# Shaping a minibinder for a PilT domain protein

The target is a PilT protein domain protein from Pseudomonadota, and the sequence here may be just one domain of it.

Target sequence: MSGKYLVDTHILLWVLNADSRLSDHHRDIFLAGREVIISAVSVAEIAIKKSIGKVTLTGDVVDILRSNGIPILGINELHAARLEHLPLHHRDPFDRLLVAQAQIEGLTLVTADRQFSSYDVALV

Starting minibinder, 67 residues: HPLSKRERRKRYREFILDLIEKATPSAGNPWIRIFKYILKRLLKLIEESDDDEEVDKAAKKFWEIVQ

Modelled complex:
Amino acid sequence: MSGKYLVDTHILLWVLNADSRLSDHHRDIFLAGREVIISAVSVAEIAIKKSIGKVTLTGDVVDILRSNGIPILGINELHAARLEHLPLHHRDPFDRLLVAQAQIEGLTLVTADRQFSSYDVALV
Amino acid sequence: HPLSKRERRKRYREFILDLIEKATPSAGNPWIRIFKYILKRLLKLIEESDDDEEVDKAAKKFWEIVQ
Repeated sequence: MSGKYLVDTHILLWVLNADSRLSDHHRDIFLAGREVIISAVSVAEIAIKKSIGKVTLTGDVVDILRSNGIPILGINELHAARLEHLPLHHRDPFDRLLVAQAQIEGLTLVTADRQFSSYDVALV
Repeated sequence: HPLSKRERRKRYREFILDLIEKATPSAGNPWIRIFKYILKRLLKLIEESDDDEEVDKAAKKFWEIVQ
């Protein structure tokens, strides 16, 4: 296991908002100094949802991440092409891209969403 | 025994100050820096807000985390 973690959008929002829905196990991943990666997919999802009033977050997520030196994983053609081969368990393109990135980059996906267990991806 | 709102605020403050102190040795972790910033904003709210419901709601998130 690479020991690198890719965080889904809800987990990121729960961390940034100090939301009690974040489990002790997931909180410990962030606090233990593990390598945590945020996807540009989640940045896009947050941006879209903020623009239509569906998400509240004080400040700009990109500024928060960059000012703290937190890496943002871009979307490349290998991530995008993997979508063709993913089973149709979800219709949410953000979730499917996160799975694709986790598979291609060998990352463990951090999520509370049971639907991700349908994919061939390491989960916590 | 239930605590008064004033006593709850005091206990919230004490716990939050303790969490900030315990997190300080890990200053190289960017997520700990973010967490400490959130804790410091909560502490400021507890000390300065006249709205007890706002304080109780915000503090409950952190109290549940440490229980």

The site includes the target's helical residues L12, W14, V15, L16, N17, R27, F30, L31, I64, L65 and N68, and its loop residues A18, D19, S20, L22, G33, V36, I38, T58 and I70. Nothing here is measured; every structure and outcome is computed.

## The binder's second and third helices

Would we expect Y37Q/I65Y to bind less well than the starting design?

Prediction: No, far better. The start has no reliably modelled placement. Now Y65, in helix 3, lies against target A18, D19, L22 and R27, its backbone hydrogen-bonding to R27, while Q37, in helix 2, grazes target N68. The tyrosine looks important, though this design cannot separate the edits. Both carry forward.

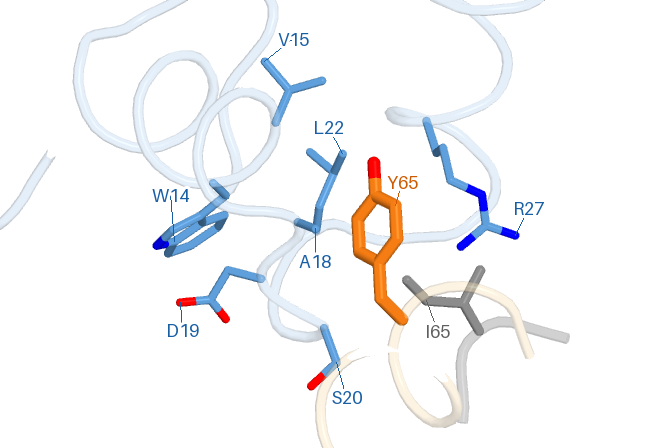
I65Y beside target A18, D19, L22 and R27, with the old side chain gray, the new one orange and target residues blue. Dashes in these pictures mark polar contacts in a single prediction; a bond that most other predictions lack is treated as absent in the text.

Would P30Y/R33S tighten or loosen the grip of the best design so far?

Prediction: Loosen it greatly. In helix 2, P30 rests on target N68 and I70, and R33 hydrogen-bonds to that asparagine. With both replaced, no convincing complex emerges. Tyrosine may fit poorly where compact proline sits, but either edit could be responsible.

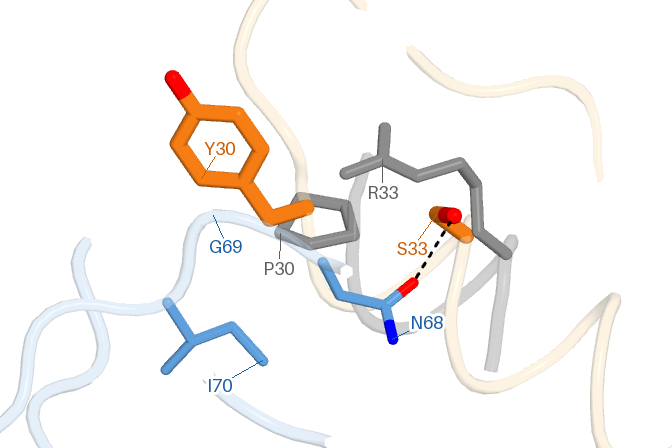
P30Y/R33S beside target N68, G69 and I70.

Does E64P leave binding better or worse?

Prediction: Far worse. Binder E64 only brushes target S20, and proline makes no lasting contact. Yet neighbouring Y65 loses its packing against target A18, D19 and L22. Proline lacks the backbone NH that helical hydrogen bonds need, so it probably distorts helix 3.

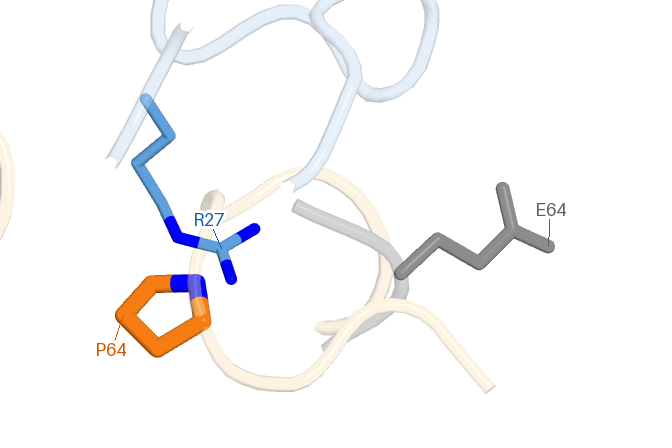
E64P near target R27, with the old binder laid onto the new pose.

How does Y65W/V66Y fare against the best design so far?

Prediction: Much worse. Tryptophan keeps most of tyrosine's contacts, trading target L22 for S20. Binder position 66 goes from grazing target R27 to making a backbone hydrogen bond with it. These contacts do not explain the decline or single out either edit.

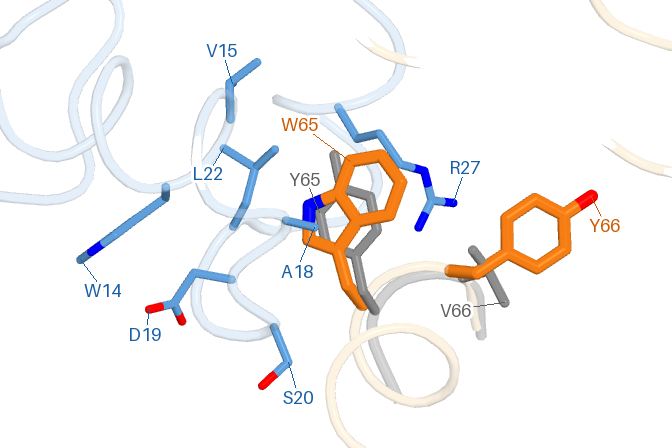
Y65W/V66Y beside target A18, D19, S20, L22 and R27.

If we made I32V/E64F, would the binder lose grip?

Prediction: Yes, a great deal. Before and after, binder positions 32 and 64 merely skim target L31 and S20, respectively, and binder K61 even gains packing on target D19. The contacts leave this loss unexplained.

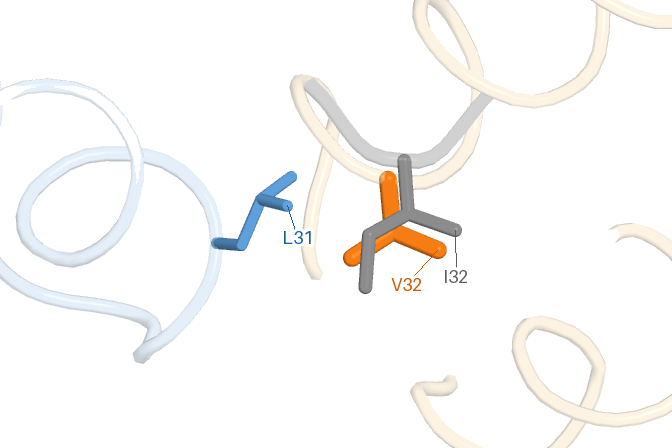
I32V beside target L31.

What would you anticipate from W31L/E64Y?

Prediction: A steep decline. Binder W31 nestles among target L12, V15, F30, V36, I38 and I70, whereas E64 hardly reaches target S20. The edited binder cannot be placed reliably. Leucine plausibly underfills that hydrophobic pocket, but E64Y may contribute, since the other designs replacing E64 also fare badly.

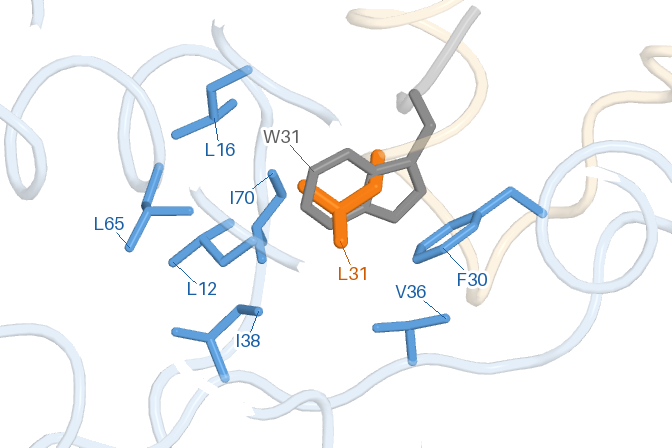
W31L among target L12, L16, F30, V36, I38, L65 and I70.

Would we expect Y65I to bind less well than the best design so far?

Prediction: Yes, far less well. Isoleucine keeps only target A18, giving up D19, L22 and R27. Binder F62 also loses its packing on target A18, although binder K61 gains contacts with target N17 and A18. This isolates the value of Y65, whose ring apparently spans a surface that a short, branched side chain cannot.

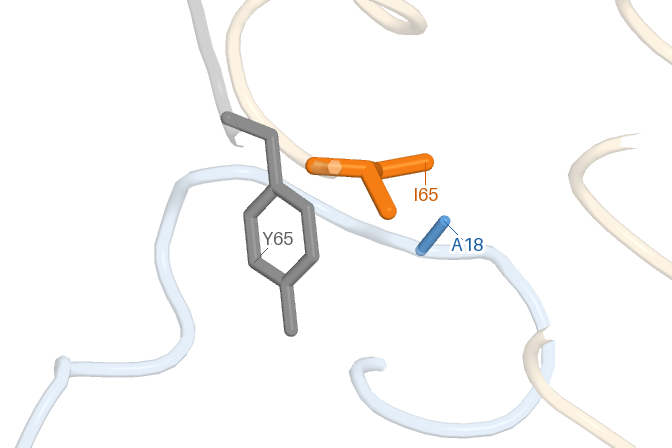
Y65I beside target A18, with the old binder laid onto the new pose.

## Along the middle of helix 2

Would K36I tighten or loosen the grip?

Prediction: Tighten it. Neither side chain holds a contact with the target, but binder Q37 gains a hydrogen bond to target N68, and Y65 adds packing on target S20. The effect is presumably indirect, perhaps a shift in how the helices sit. K36I joins the best design so far.

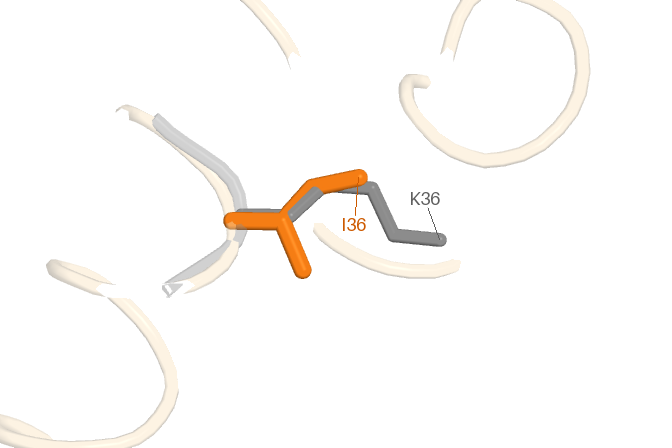
K36I, with no target residue close enough to draw.

Does Q37Y leave binding better or worse?

Prediction: Worse. Tyrosine exchanges the hydrogen bond to target N68 for packing on target I64. Its neighbours rearrange: binder P30 leaves target N68, R33 trades a hydrogen bond there for packing, I34 moves from target I64 to I70, and I32 settles against target L31. The rigid ring may disturb the seating of helix 2.

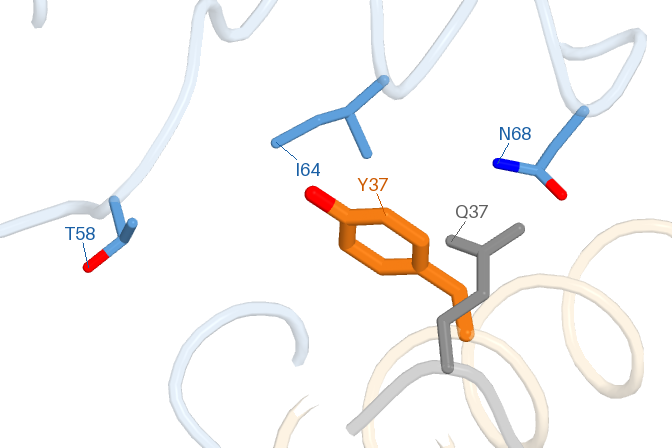
Q37Y beside target T58, I64 and N68.

How does R41K fare against the best design so far?

Prediction: About equally. Arginine only grazes target L16 and T58, and lysine keeps the positive charge without any persistent contact. There seems to be little to lose here, and R41 stays.

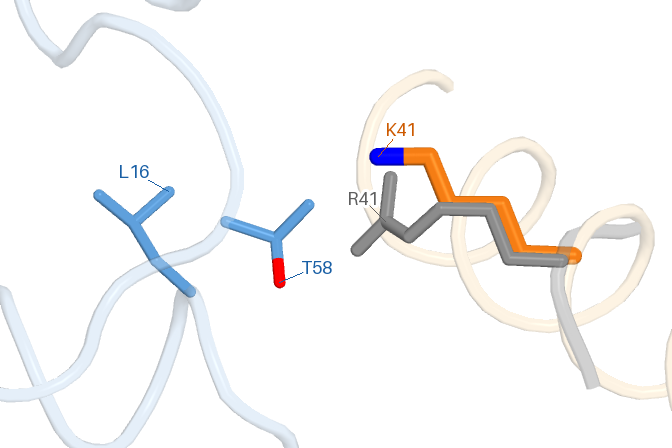
R41K near target L16 and T58.

If we made I34Q, would the binder lose grip?

Prediction: Yes, severely. Binder I34 fits against target L16, I64 and N68, and with glutamine there is no dependable bound arrangement. Burying a polar amide on this largely oily surface probably costs hydrogen bonds to water that the target cannot replace.

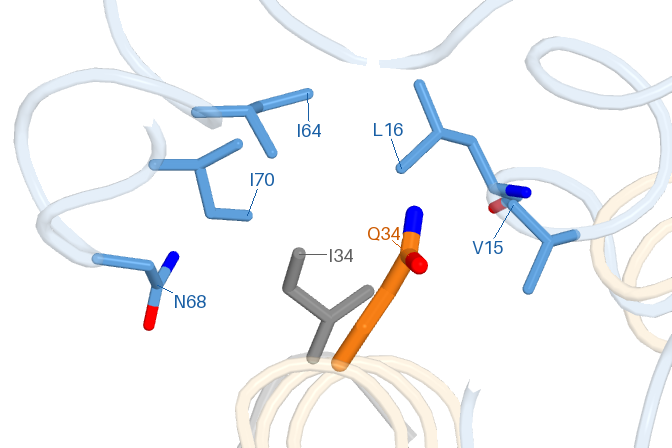
I34Q laid onto the earlier design's pose, beside target V15, L16, I64, N68 and I70.

What would you anticipate from Q37M?

Prediction: Essentially no change. Methionine lies against target I64 instead of hydrogen-bonding to N68. Binder R41 gains a hydrogen bond to the backbone of target T58, while Y65 loses its packing on target S20. Glutamine's bond therefore looks replaceable, and flexibility may be what distinguishes both residues from tyrosine. Q37 stays.

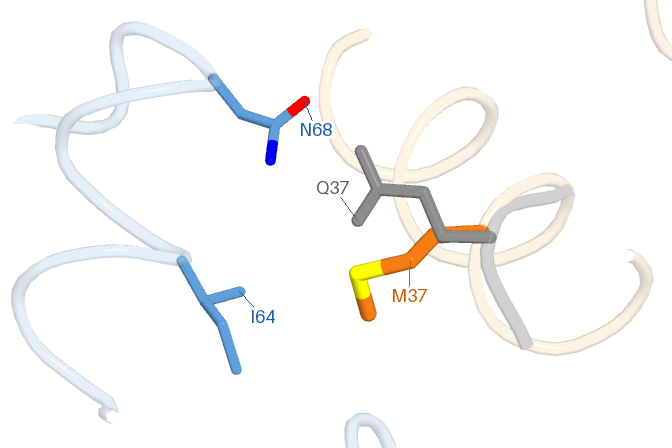
Q37M beside target I64 and N68.

## Around target A18 and N68

Would F62I tighten or loosen the grip?

Prediction: Tighten it. In helix 3, phenylalanine presses on target A18, which isoleucine only brushes. Elsewhere, binder I32 gains packing on target L31, and K61 hydrogen-bonds to the backbone of target N17, while binder I38 loses target L16 and Y65 loses target S20. The smaller side chain may let the binder settle differently, though the contacts are mixed. F62I carries forward.

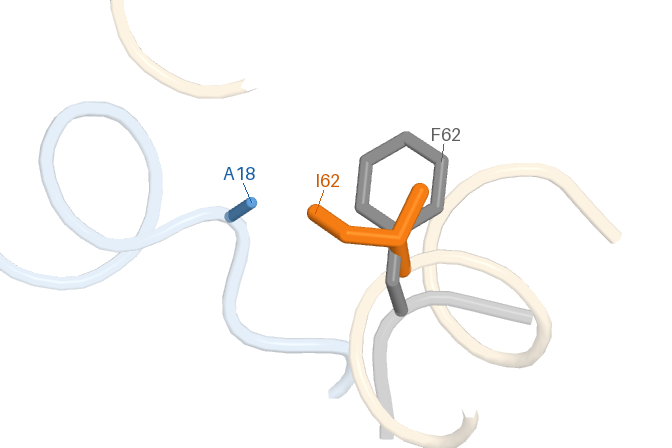
F62I beside target A18.

Does P30N/R33K leave binding better or worse than in the best design so far?

Prediction: Worse. Asparagine preserves proline's packing on target N68 and I70 and adds a hydrogen bond to the N68 backbone. Lysine rests against that residue without arginine's hydrogen bonds. Losing proline's rigidity near the start of helix 2 could matter, but the two effects cannot be separated.

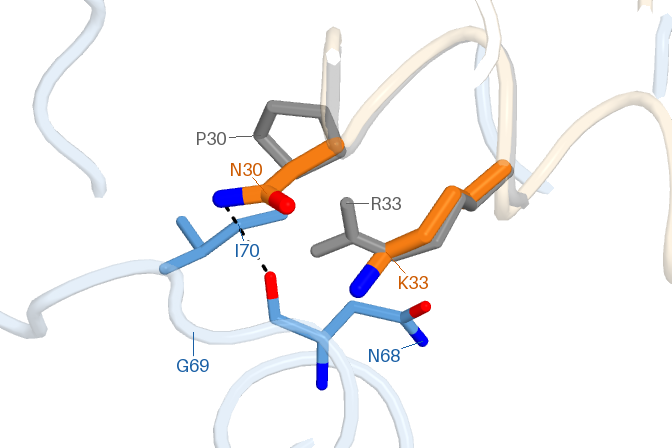
P30N/R33K beside target N68, G69 and I70.

How does Y65E fare?

Prediction: Much worse. Glutamate keeps target A18 and forms a salt bridge with target R27, but loses the ring's broader packing and the backbone hydrogen bond. A charge pair apparently cannot replace that coverage, and nearby target D19 may repel the new acid.

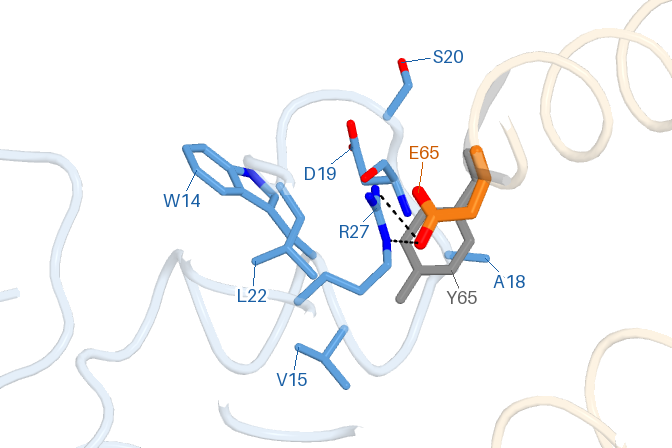
Y65E beside target A18, D19, L22 and R27.

If we made F35P/I38V, would the binder lose grip?

Prediction: Yes, sharply. Beforehand, binder F35 grazes target A18 and binder I38 leans on it; afterwards, the binder's placement is uncertain. Proline inside helix 2 is a likely disruption, although the shorter valine could also sacrifice packing.

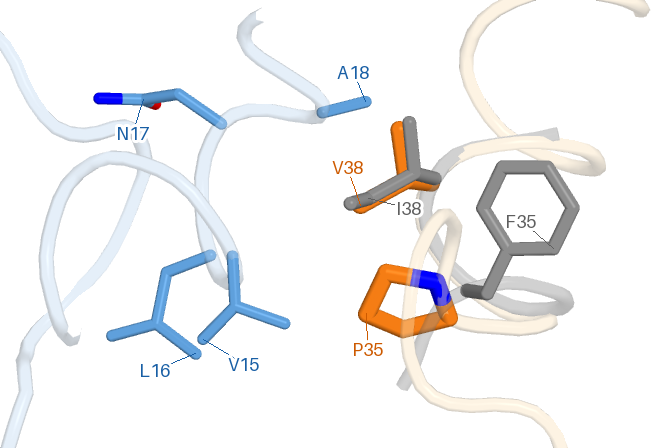
F35P/I38V laid onto the earlier design's pose, beside target V15, L16, N17 and A18.

What would you anticipate from K61F?

Prediction: Much the same binding. Lysine's hydrogen bond to the backbone of target N17 gives way to ring packing on target A18 and D19. Binder F35 and I38 also gain packing on target A18 and N17, respectively. Gains and losses seem to cancel, and K61 stays.

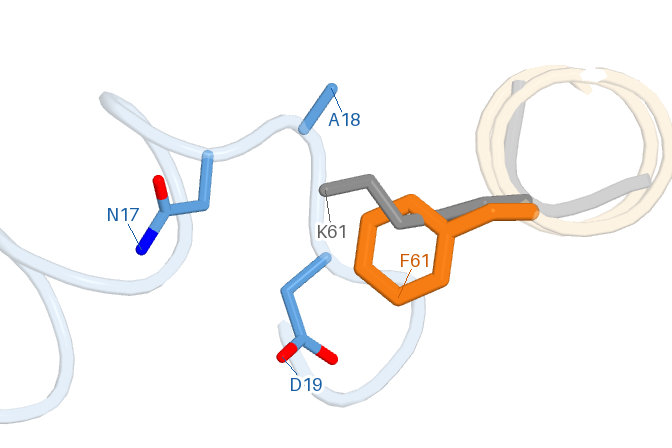
K61F beside target N17, A18 and D19.

Would we expect R33Q to bind less well than the best design so far?

Prediction: No, comparably. Arginine hydrogen-bonds to the backbone and side chain of target N68, which glutamine scarcely touches. Those bonds seem to add little, perhaps because water competes for them. R33 stays.

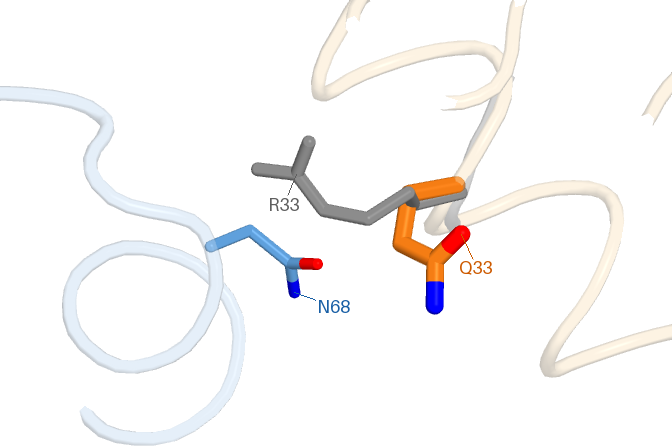
R33Q beside target N68.

## The interface as a whole

The best design overall carries K36I/Y37Q/F62I/I65Y. It has a confidently modelled interface and is predicted to bind far better than the start.

Final sequence: HPLSKRERRKRYREFILDLIEKATPSAGNPWIRIFIQILKRLLKLIEESDDDEEVDKAAKKIWEYVQ

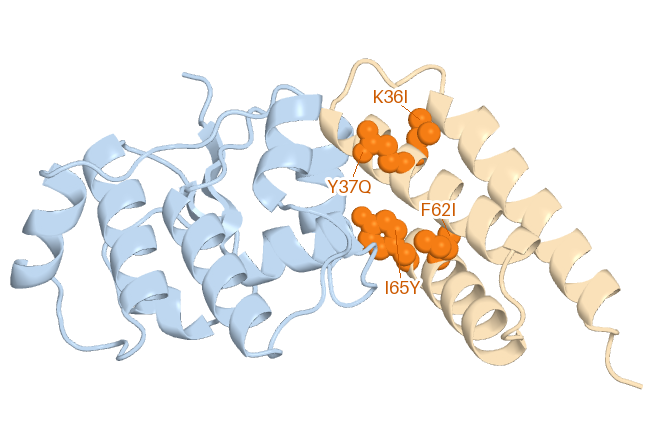
The whole final complex, with the target pale blue, the binder pale orange and side chains that differ from the start as orange spheres.

So what does this target want? The predictions favor hydrophobic packing from helix 2, with W31 in the pocket around target F30 and I34 against target L16 and I64. From helix 3 they favor tyrosine at 65, spread over target A18, D19, L22 and R27. Single edits support I34 and Y65, while the case for W31 and compact P30 rests on contacts and paired edits.

Around these anchors, the predictions favor flexible glutamine or methionine at binder position 37, and isoleucine at 36 and 62, where the benefit seems indirect. Positions 33, 41 and 61 tolerate the single edits tried. The predictions argue against a polar residue at 34, tyrosine at 37, isoleucine or glutamate at 65, replacing E64, and introducing proline within either helix.